# A Basic Surface with Greasy Gaps: A Minibinder on Peptide Deformylase

How does a small protein hold on to a surface crowded with lysines and arginines, where greasy patches and a lone aspartate sit among the positive charges? That is the problem posed by this site on peptide deformylase from Verrucomicrobiota, a member of the enzyme family that trims the formyl group from newly made bacterial proteins. Acids can answer the charge, and greasy side chains can fill the gaps, but each has to sit in the right place.

The structures and the changes in binding described here are all computed, not measured.

Target, peptide deformylase: MILPIALYGNPVLRQAGAPVRRFDPNLRKFAEEMRETMVAHHGVGLAAQQVGKALLFAVVDITAAKAASTMVVGGMPVPVEEQMPLFLANPVLSLTKSKEIGNEGCLSFPGLRIDVPRSRRVSVRAQDLHGKPLVFEASGFLAVVIQHEVDHLYGRLFIDYLKPAQRKEIKEELIRIQKGLPAGTPD

Starting design, a 66-residue minibinder: MFDPEFIANHFFVILEEENDDSVFKLPESELYKLFLKHIKEQYPDLSKEQIDEVWELFKKQLKEYQ

Here is the predicted structure of the unmutated complex.
Amino acid sequence: MILPIALYGNPVLRQAGAPVRRFDPNLRKFAEEMRETMVAHHGVGLAAQQVGKALLFAVVDITAAKAASTMVVGGMPVPVEEQMPLFLANPVLSLTKSKEIGNEGCLSFPGLRIDVPRSRRVSVRAQDLHGKPLVFEASGFLAVVIQHEVDHLYGRLFIDYLKPAQRKEIKEELIRIQKGLPAGTPD
Amino acid sequence: MFDPEFIANHFFVILEEENDDSVFKLPESELYKLFLKHIKEQYPDLSKEQIDEVWELFKKQLKEYQ
Repeated sequence: MILPIALYGNPVLRQAGAPVRRFDPNLRKFAEEMRETMVAHHGVGLAAQQVGKALLFAVVDITAAKAASTMVVGGMPVPVEEQMPLFLANPVLSLTKSKEIGNEGCLSFPGLRIDVPRSRRVSVRAQDLHGKPLVFEASGFLAVVIQHEVDHLYGRLFIDYLKPAQRKEIKEELIRIQKGLPAGTPD
Repeated sequence: MFDPEFIANHFFVILEEENDDSVFKLPESELYKLFLKHIKEQYPDLSKEQIDEVWELFKKQLKEYQ
């Protein structure tokens, strides 16, 4: 099932998620609905808040994005594409001080792209769909996507990185998105 | 890790979302009350020194904004 995407202005996007407590067939059904929704909108990540549910749960699949990424499990590099789709329940990140600016989009902000500083590498502690520990390091585009999605789980949005002057430049577009109006000009 | 620039920017965004632009003209003492409420809700584990660092950065950004 394809779920409706919550757009900027929907209060759920500012709501911190509840922890996933039950790792049951209902969670797996919801996970598949999120994955299908993400794929239908050509996304590489989706957080539960973006489909109207304040839950510490996200899906990531960067297979279609031919961008450099690494993933390290137990000290061993693993093929990133073999780990996708990646389901993250109750994730906790450890960030590095080294940051790199990247151009990001978001399904909750149609037509908007922002340059965002992200840590180059992240350590992730989460649970999989069965509640088992999921522990790894990510770098590159995968690290960017994970940071983006985990921010959503705590009510943080990529526009929160903008300095006041940068926010002023996009204010009218943010208002259009909040009102459900089309972008002012086609991208 | 502790990112004071992000935290200051985050506060700016939340202030603008929840208010109109006149909020940025409030007396410093009133803005500080809103800031501490934001920190308590979003960043409860910050030390006093970290809170002070973010506050000084926010004030600098606000001065440049105005």

Each mutant is built from the best design so far, and its mutations are kept only if predicted binding improves. The starting design holds that place first. Most of its contacts come from helix 1, with others from the loop before it and from helices 2 and 4.

## The middle of helix 1

Is the E17L mutant a stronger or weaker binder than the best design so far?

Prediction: Weaker. Binder Glu17 hydrogen-bonds to the target's Tyr8 and forms a salt bridge with its Arg14. Leu17 lies against the target's Arg167 and Lys171 instead. Binder Glu18 picks up Tyr8, but binder Asp3 loses its salt bridge with Lys99. A likely reason is that leucine brings no charge to a basic surface. The starting design stays the best.

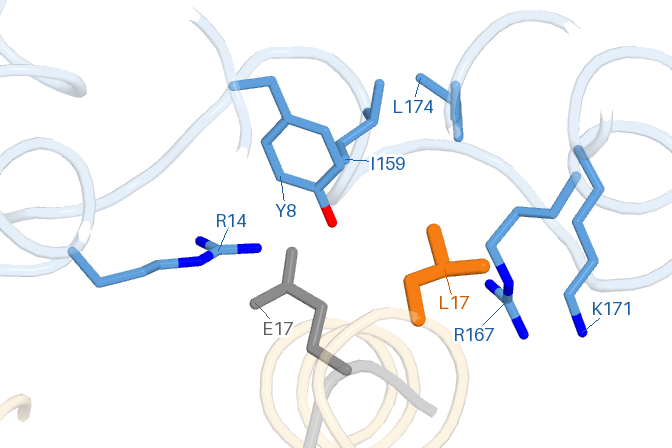
Close-up of E17L, with the old side chain in gray, the new one in orange and target residues, including Tyr8, Arg14 and Arg167, in blue. Here and below, any dashes link polar atoms that lie close in one sampled model; the discussion ignores those that don't recur across predictions.

Tell me whether H10Y leaves the binder binding the target better or worse than the best design so far.

Prediction: Worse. Binder His10 rests against the target's Arg156 and Asp160. Tyr10 keeps only Asp160, and binder Val13 loses its contact with Ile159. Tyrosine is the bulkier ring, so it may simply fit less well. The mutation is dropped.

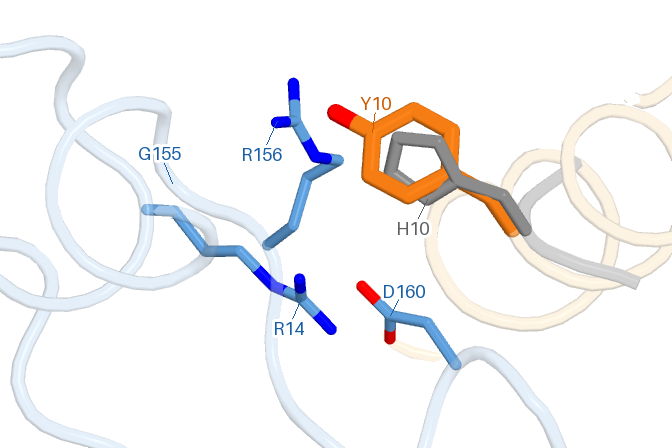
Close-up of H10Y with target residues Arg156 and Asp160.

What verdict would you give V13I/Y43L for binding the target?

Prediction: Neutral; binding is flat. Binder Val13 sits on the target's Ile159 and Arg167, and Ile13 does the same. Position 43, in a binder loop, has no lasting contact with the target before or after. Elsewhere, His10 gains a hydrogen bond to Asp160 while Asn9 loses one to the backbone of Tyr161, so gains and losses may cancel. A tie changes nothing, and the starting design stands.

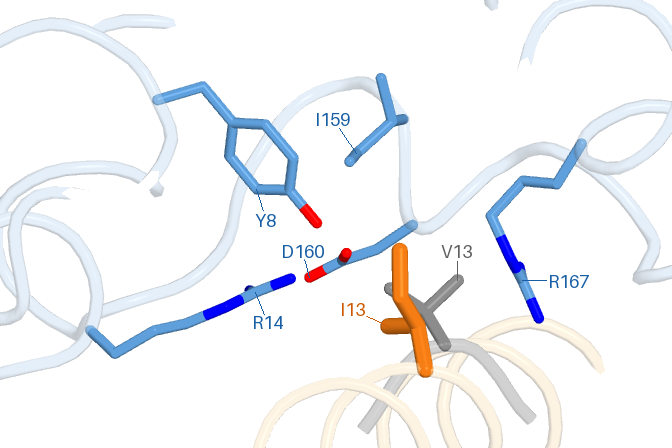
Close-up of V13I with target residues Ile159, Asp160 and Arg167.

What's the verdict on E17Q?

Prediction: Unfavourable, with much weaker binding. Gln17 still touches the target's Tyr8 and hydrogen-bonds to Arg14, but the salt bridge is gone, and binder Asn9 lets go of Tyr161 and Leu162. Glutamine is close to glutamate in size but neutral, so the missing charge is the likely cause. Why it falls further than leucine, the contacts don't say. The mutation is not kept.

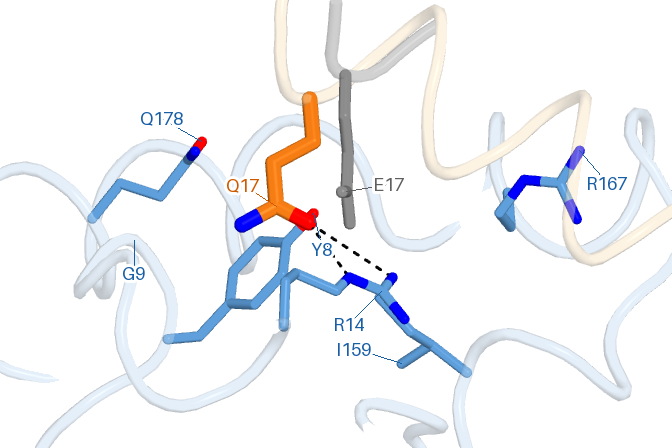
Close-up of E17Q with target residues Tyr8, Arg14 and Arg167.

## Helix 2, the first loop and the inner face of helix 1

Comment on whether D21Y favours or disfavours binding to the target.

Prediction: It disfavours binding. Binder Asp21, on helix 2, forms a salt bridge with the target's Lys171, which Tyr21 only grazes. The likely cost is a negative charge removed from beside a lysine-rich helix. The starting design remains the best.

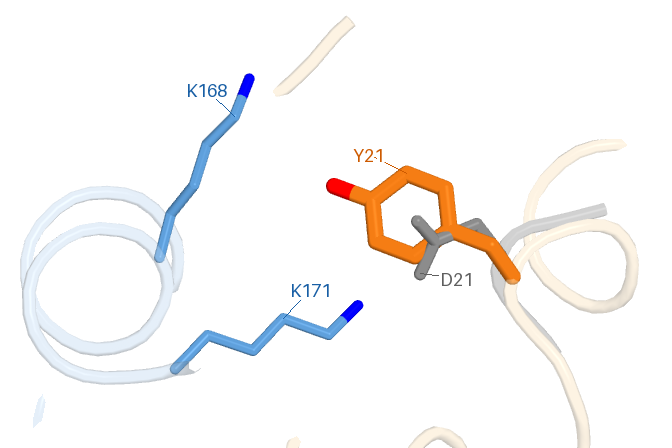
Close-up of D21Y with target residues Lys168 and Lys171.

Tighter or looser binding after D3Y/N9Y?

Prediction: Much looser. Binder Asp3, in the loop before helix 1, gives up its salt bridge with the target's Lys99, though Tyr3 still lies against that lysine. Asn9 gives up its hydrogen bond to the backbone of Tyr161, and Tyr9 spreads over Tyr161, Lys163 and Pro164. Binder Glu5 also loses its salt bridge with Lys163. The new ring contacts probably don't repay the lost polar ones, but the two mutations can't be separated. Neither is kept.

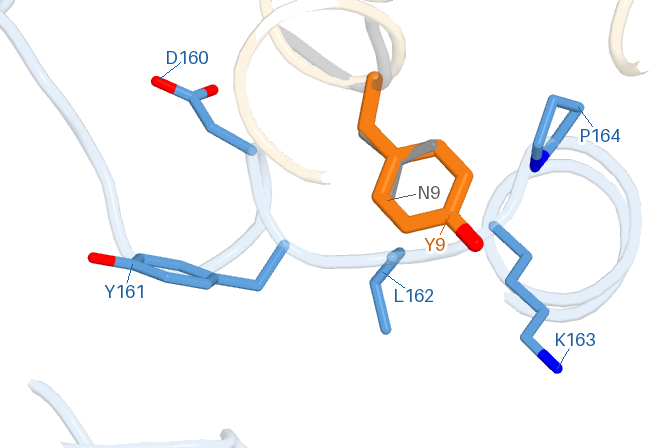
Close-up of N9Y with target residues Tyr161, Leu162, Lys163 and Pro164.

Is the V13Y/I14F mutant a stronger or weaker binder than the best design so far?

Prediction: Much weaker, even though Tyr13 gains contacts. It touches the target's Ile159, Asp160 and Arg167 and hydrogen-bonds to the backbone of Leu162 and Lys163. Binder Ile14 had rested on the target's Arg14, whereas Phe14 finds no lasting contact. Two larger side chains side by side may crowd the helix, though which one matters more is unclear. The starting design stays.

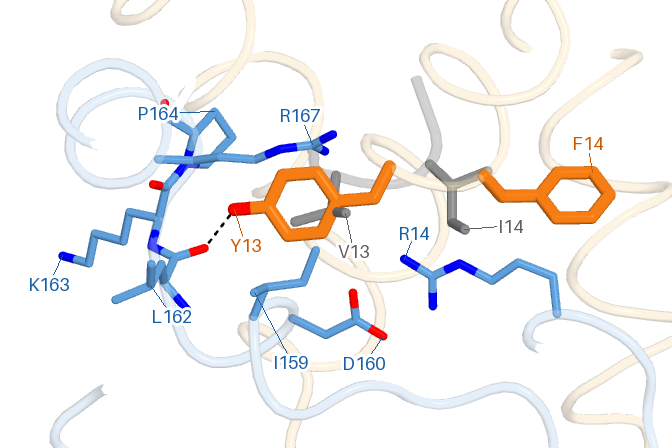
Close-up of V13Y/I14F with target residues Arg14, Ile159, Asp160 and Arg167.

## Aromatic contacts around Pro164

Tell me whether Y65G leaves the binder binding the target better or worse than the best design so far.

Prediction: Worse. Binder Tyr65, near the end of helix 4, covers the target's Pro164 and Lys168. Glycine has no side chain to do that, which is the likely reason for the loss. Binder Glu16 also stops resting against Arg167. The mutation is dropped.

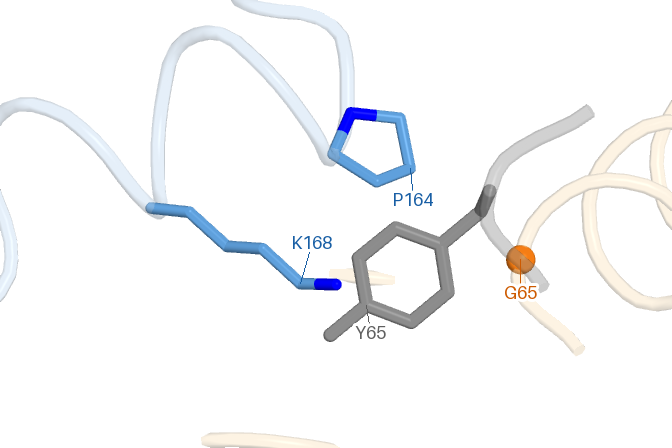
Close-up of Y65G with target residues Pro164 and Lys168.

What verdict would you give F12I/Q42R for binding the target?

Prediction: Unfavourable; binding goes down. Binder Phe12, on helix 1, lies on the target's Pro164, while Ile12 only grazes Arg167. On helix 3, Arg42 gains a hydrogen bond to the backbone of the target's Arg14, but Glu5 loses its salt bridge with Lys163. Losing the broad aromatic ring may be what hurts, though the pair can't be untangled. The best design so far is unchanged.

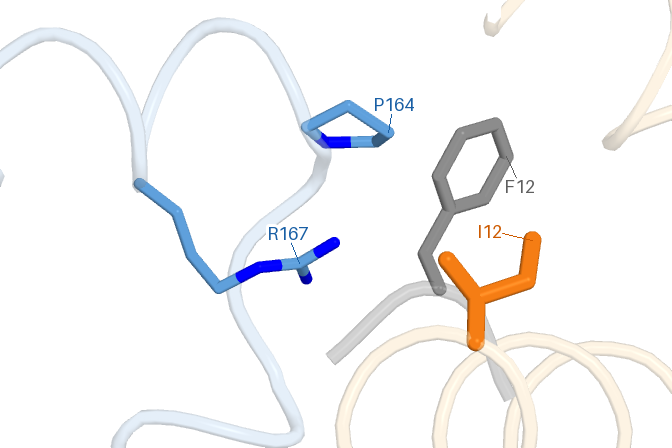
Close-up of F12I with target residues Pro164 and Arg167.

## Positions 10 and 14 of helix 1

What's the verdict on H10E?

Prediction: Unfavourable, with weaker binding. Glu10 loses the target's Arg156 and sits close to Asp160, where His10 had touched both. Two negative charges side by side probably repel. Binder Ile14 also comes away from the target's Arg14. The mutation is not kept.

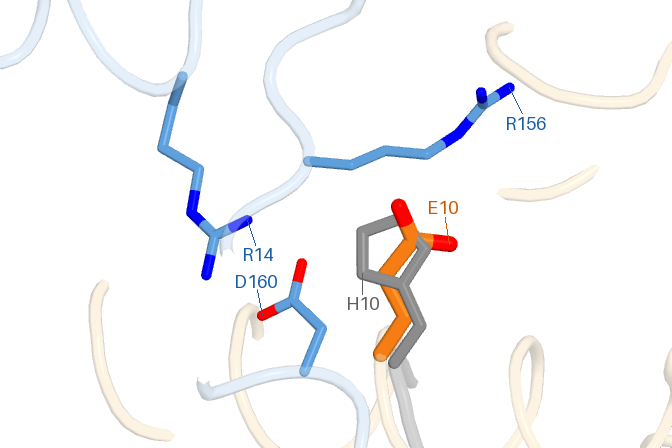
Close-up of H10E with target residues Arg14, Arg156 and Asp160.

Comment on whether E5D/I14Y favours or disfavours binding to the target.

Prediction: It strongly disfavours binding. Binder Asp5 keeps the salt bridge that Glu5 makes with the target's Lys163. Tyr14, however, loses Ile14's contact with Arg14, and His10 and Val13 lose contacts too. Tyrosine may be too large for this spot, but the mutations came together, so the blame stays open. The starting design stands.

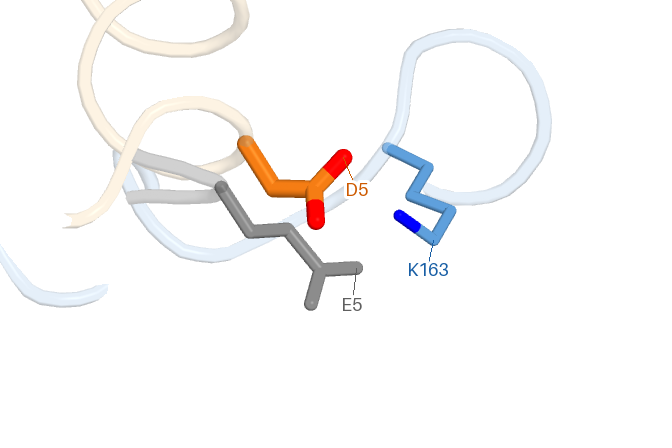
Close-up of E5D with target residue Lys163.

Tighter or looser binding after I7V/I14T?

Prediction: Much looser. Binder position 7 has no lasting contact with the target as either residue. Thr14 loses the target's Arg14, His10 loses both Arg156 and Asp160, and Val13 loses Ile159. Threonine is smaller and more polar than isoleucine, which may loosen this part of the helix, though I7V could contribute. Neither mutation is carried forward.

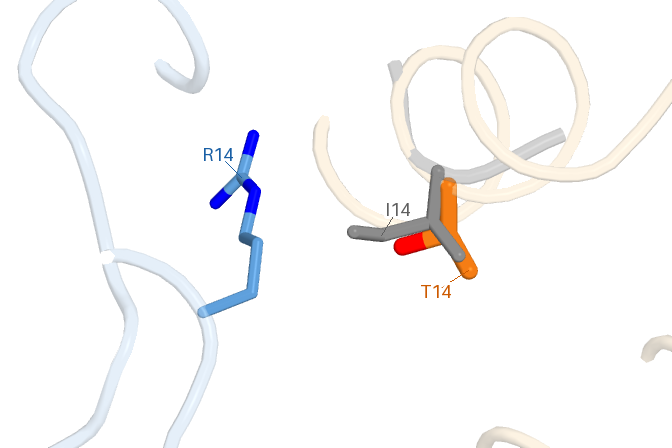
Close-up of I14T with target residue Arg14.

Is the H10F mutant a stronger or weaker binder than the best design so far?

Prediction: Weaker. Phe10 still touches the target's Arg156 and Asp160, just as His10 does, but binder Val13 loses Ile159. Phenylalanine is larger and greasier than histidine, and that may suit this charged pair less well. The starting design keeps its place.

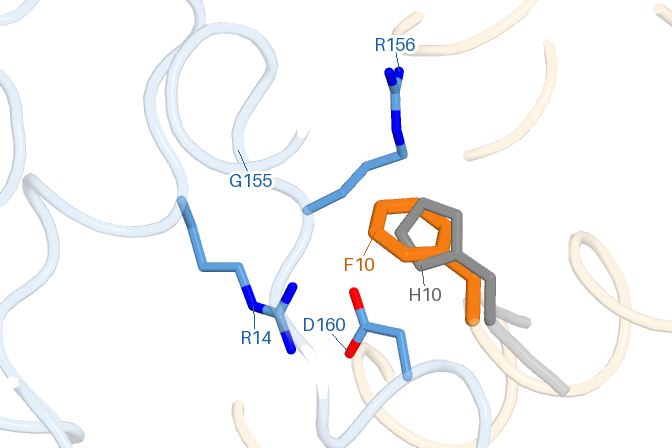
Close-up of H10F with target residues Arg156 and Asp160.

Tell me whether I14E leaves the binder binding the target better or worse than the best design so far.

Prediction: Much worse. An acid near the target's Arg14 sounds promising, yet Glu14 makes no lasting contact there, and His10 and Val13 lose theirs. A charge placed where a greasy side chain sat, without a partner, is a likely cost. The mutation is dropped.

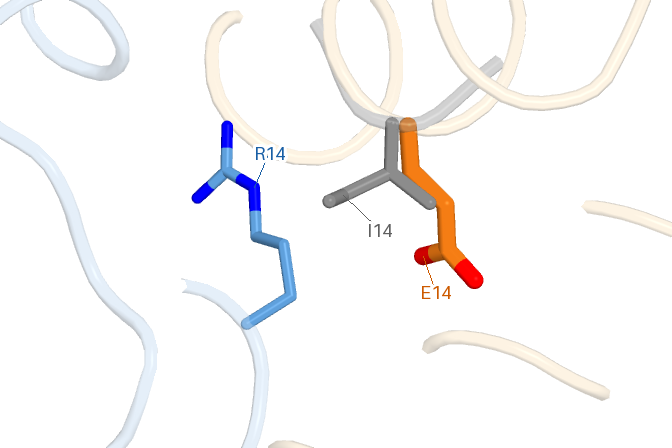
Close-up of I14E with target residue Arg14.

## From the first loop to helix 4

What verdict would you give D3F/F12D for binding the target?

Prediction: Unfavourable; binding goes down a long way. Asp3 had paired with the target's Lys99 and Phe12 had covered Pro164. The model places neither replacement reliably, so new contacts can't be described. The swap puts a greasy ring by a lysine and a charge by a proline, a plausible mismatch at both ends. The starting design stays.

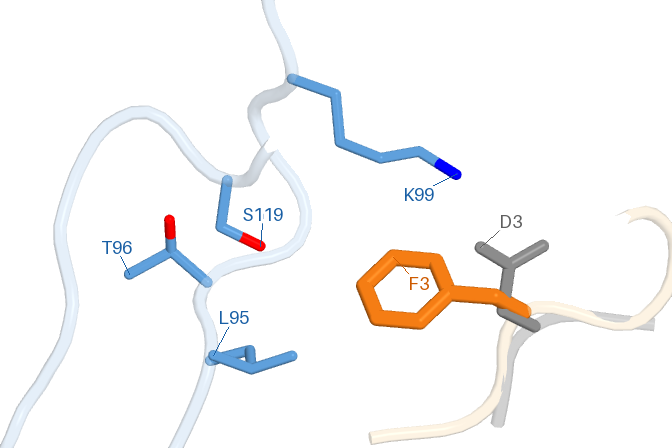
Close-up of D3F with target residues Leu95, Thr96, Lys99 and Ser119.

What's the verdict on V13A?

Prediction: Favourable: binding improves. Ala13 gives up Val13's contacts with the target's Ile159 and Arg167 and touches Asp160 instead, while binder Glu17 adds a salt bridge with Arg167. The smaller side chain may let the helix settle better. That salt bridge alone can't be the whole story, since V13Y/I14F gained it too. V13A is kept, and this mutant becomes the best design so far.

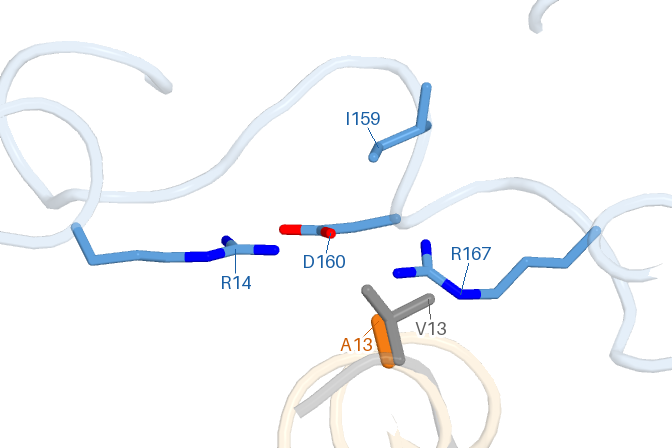
Close-up of V13A with target residues Arg14, Ile159, Asp160 and Arg167.

Comment on whether D21E/Q61N favours or disfavours binding to the target.

Prediction: It favours binding. Glu21 loses Asp21's salt bridge with the target's Lys171, though it keeps the negative charge. On helix 4, Gln61 touches Lys163 and Pro164, and the shorter Asn61 keeps only Pro164. These contacts don't explain the gain, and neither mutation can claim it alone. Both are kept, on top of V13A, in the new best design so far.

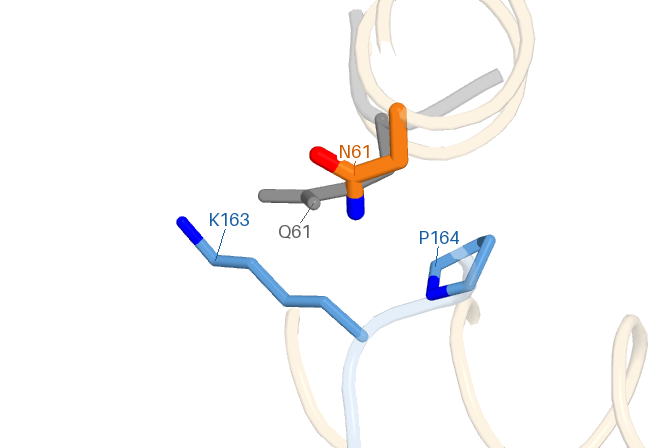
Close-up of Q61N with target residues Lys163 and Pro164.

Tighter or looser binding after A13M/E16L?

Prediction: Much looser. Met13 lies on the target's Ile159 and Arg167, which Ala13 hardly reaches. Leu16 still touches Arg167 but loses Glu16's salt bridges with Arg167 and Lys171. The lost acid is a likely cost, though the larger residue at 13 may share the blame. Neither mutation is kept.

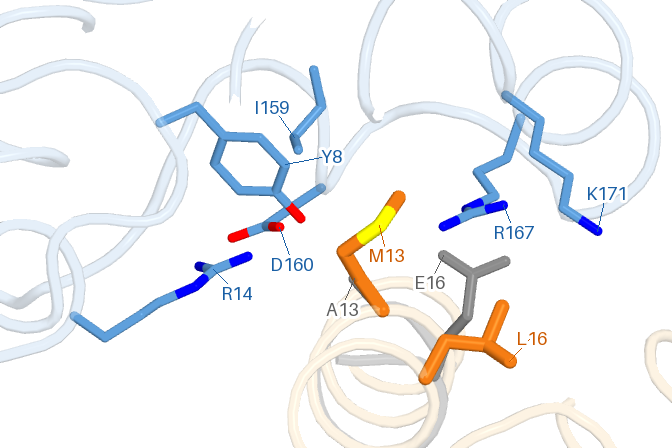
Close-up of A13M/E16L with target residues Ile159, Asp160, Arg167 and Lys171.

## The whole interface, and what this target wants

The best design overall therefore carries V13A, D21E and Q61N, and is predicted to bind far better than the starting design.

Final design: MFDPEFIANHFFAILEEENDESVFKLPESELYKLFLKHIKEQYPDLSKEQIDEVWELFKKNLKEYQ

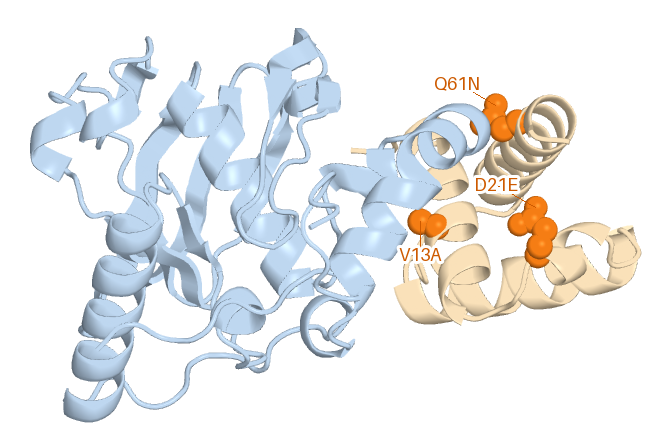
The whole final complex, with the target in pale blue, the binder in pale orange and the side chains that differ from the start as orange spheres.

The predictions favor acids facing the target's basic residues. Binder Glu17, between Tyr8, Arg14 and Arg167, has the clearest support, since both neutral replacements weaken binding. Glu16 and Asp3 look useful too, but they changed only alongside other residues. At position 21 a negative charge seems preferable to tyrosine, even without a lasting contact.

Greasy and aromatic side chains have their own places. Ile14 is best left alone: every mutant that replaces it falls far, and I14E does so by itself. Tyr65 is worth keeping over Pro164 and Lys168, and Phe12 probably is as well. His10 suits the spot between Arg156 and Asp160 better than tyrosine, phenylalanine or glutamate.

Position 13 favors a small residue, with alanine ahead of valine. What to avoid is acid beside Asp160, neutral residues in place of Glu17, and bulk added simply to gain contacts, because in these predictions more contact does not always mean tighter binding.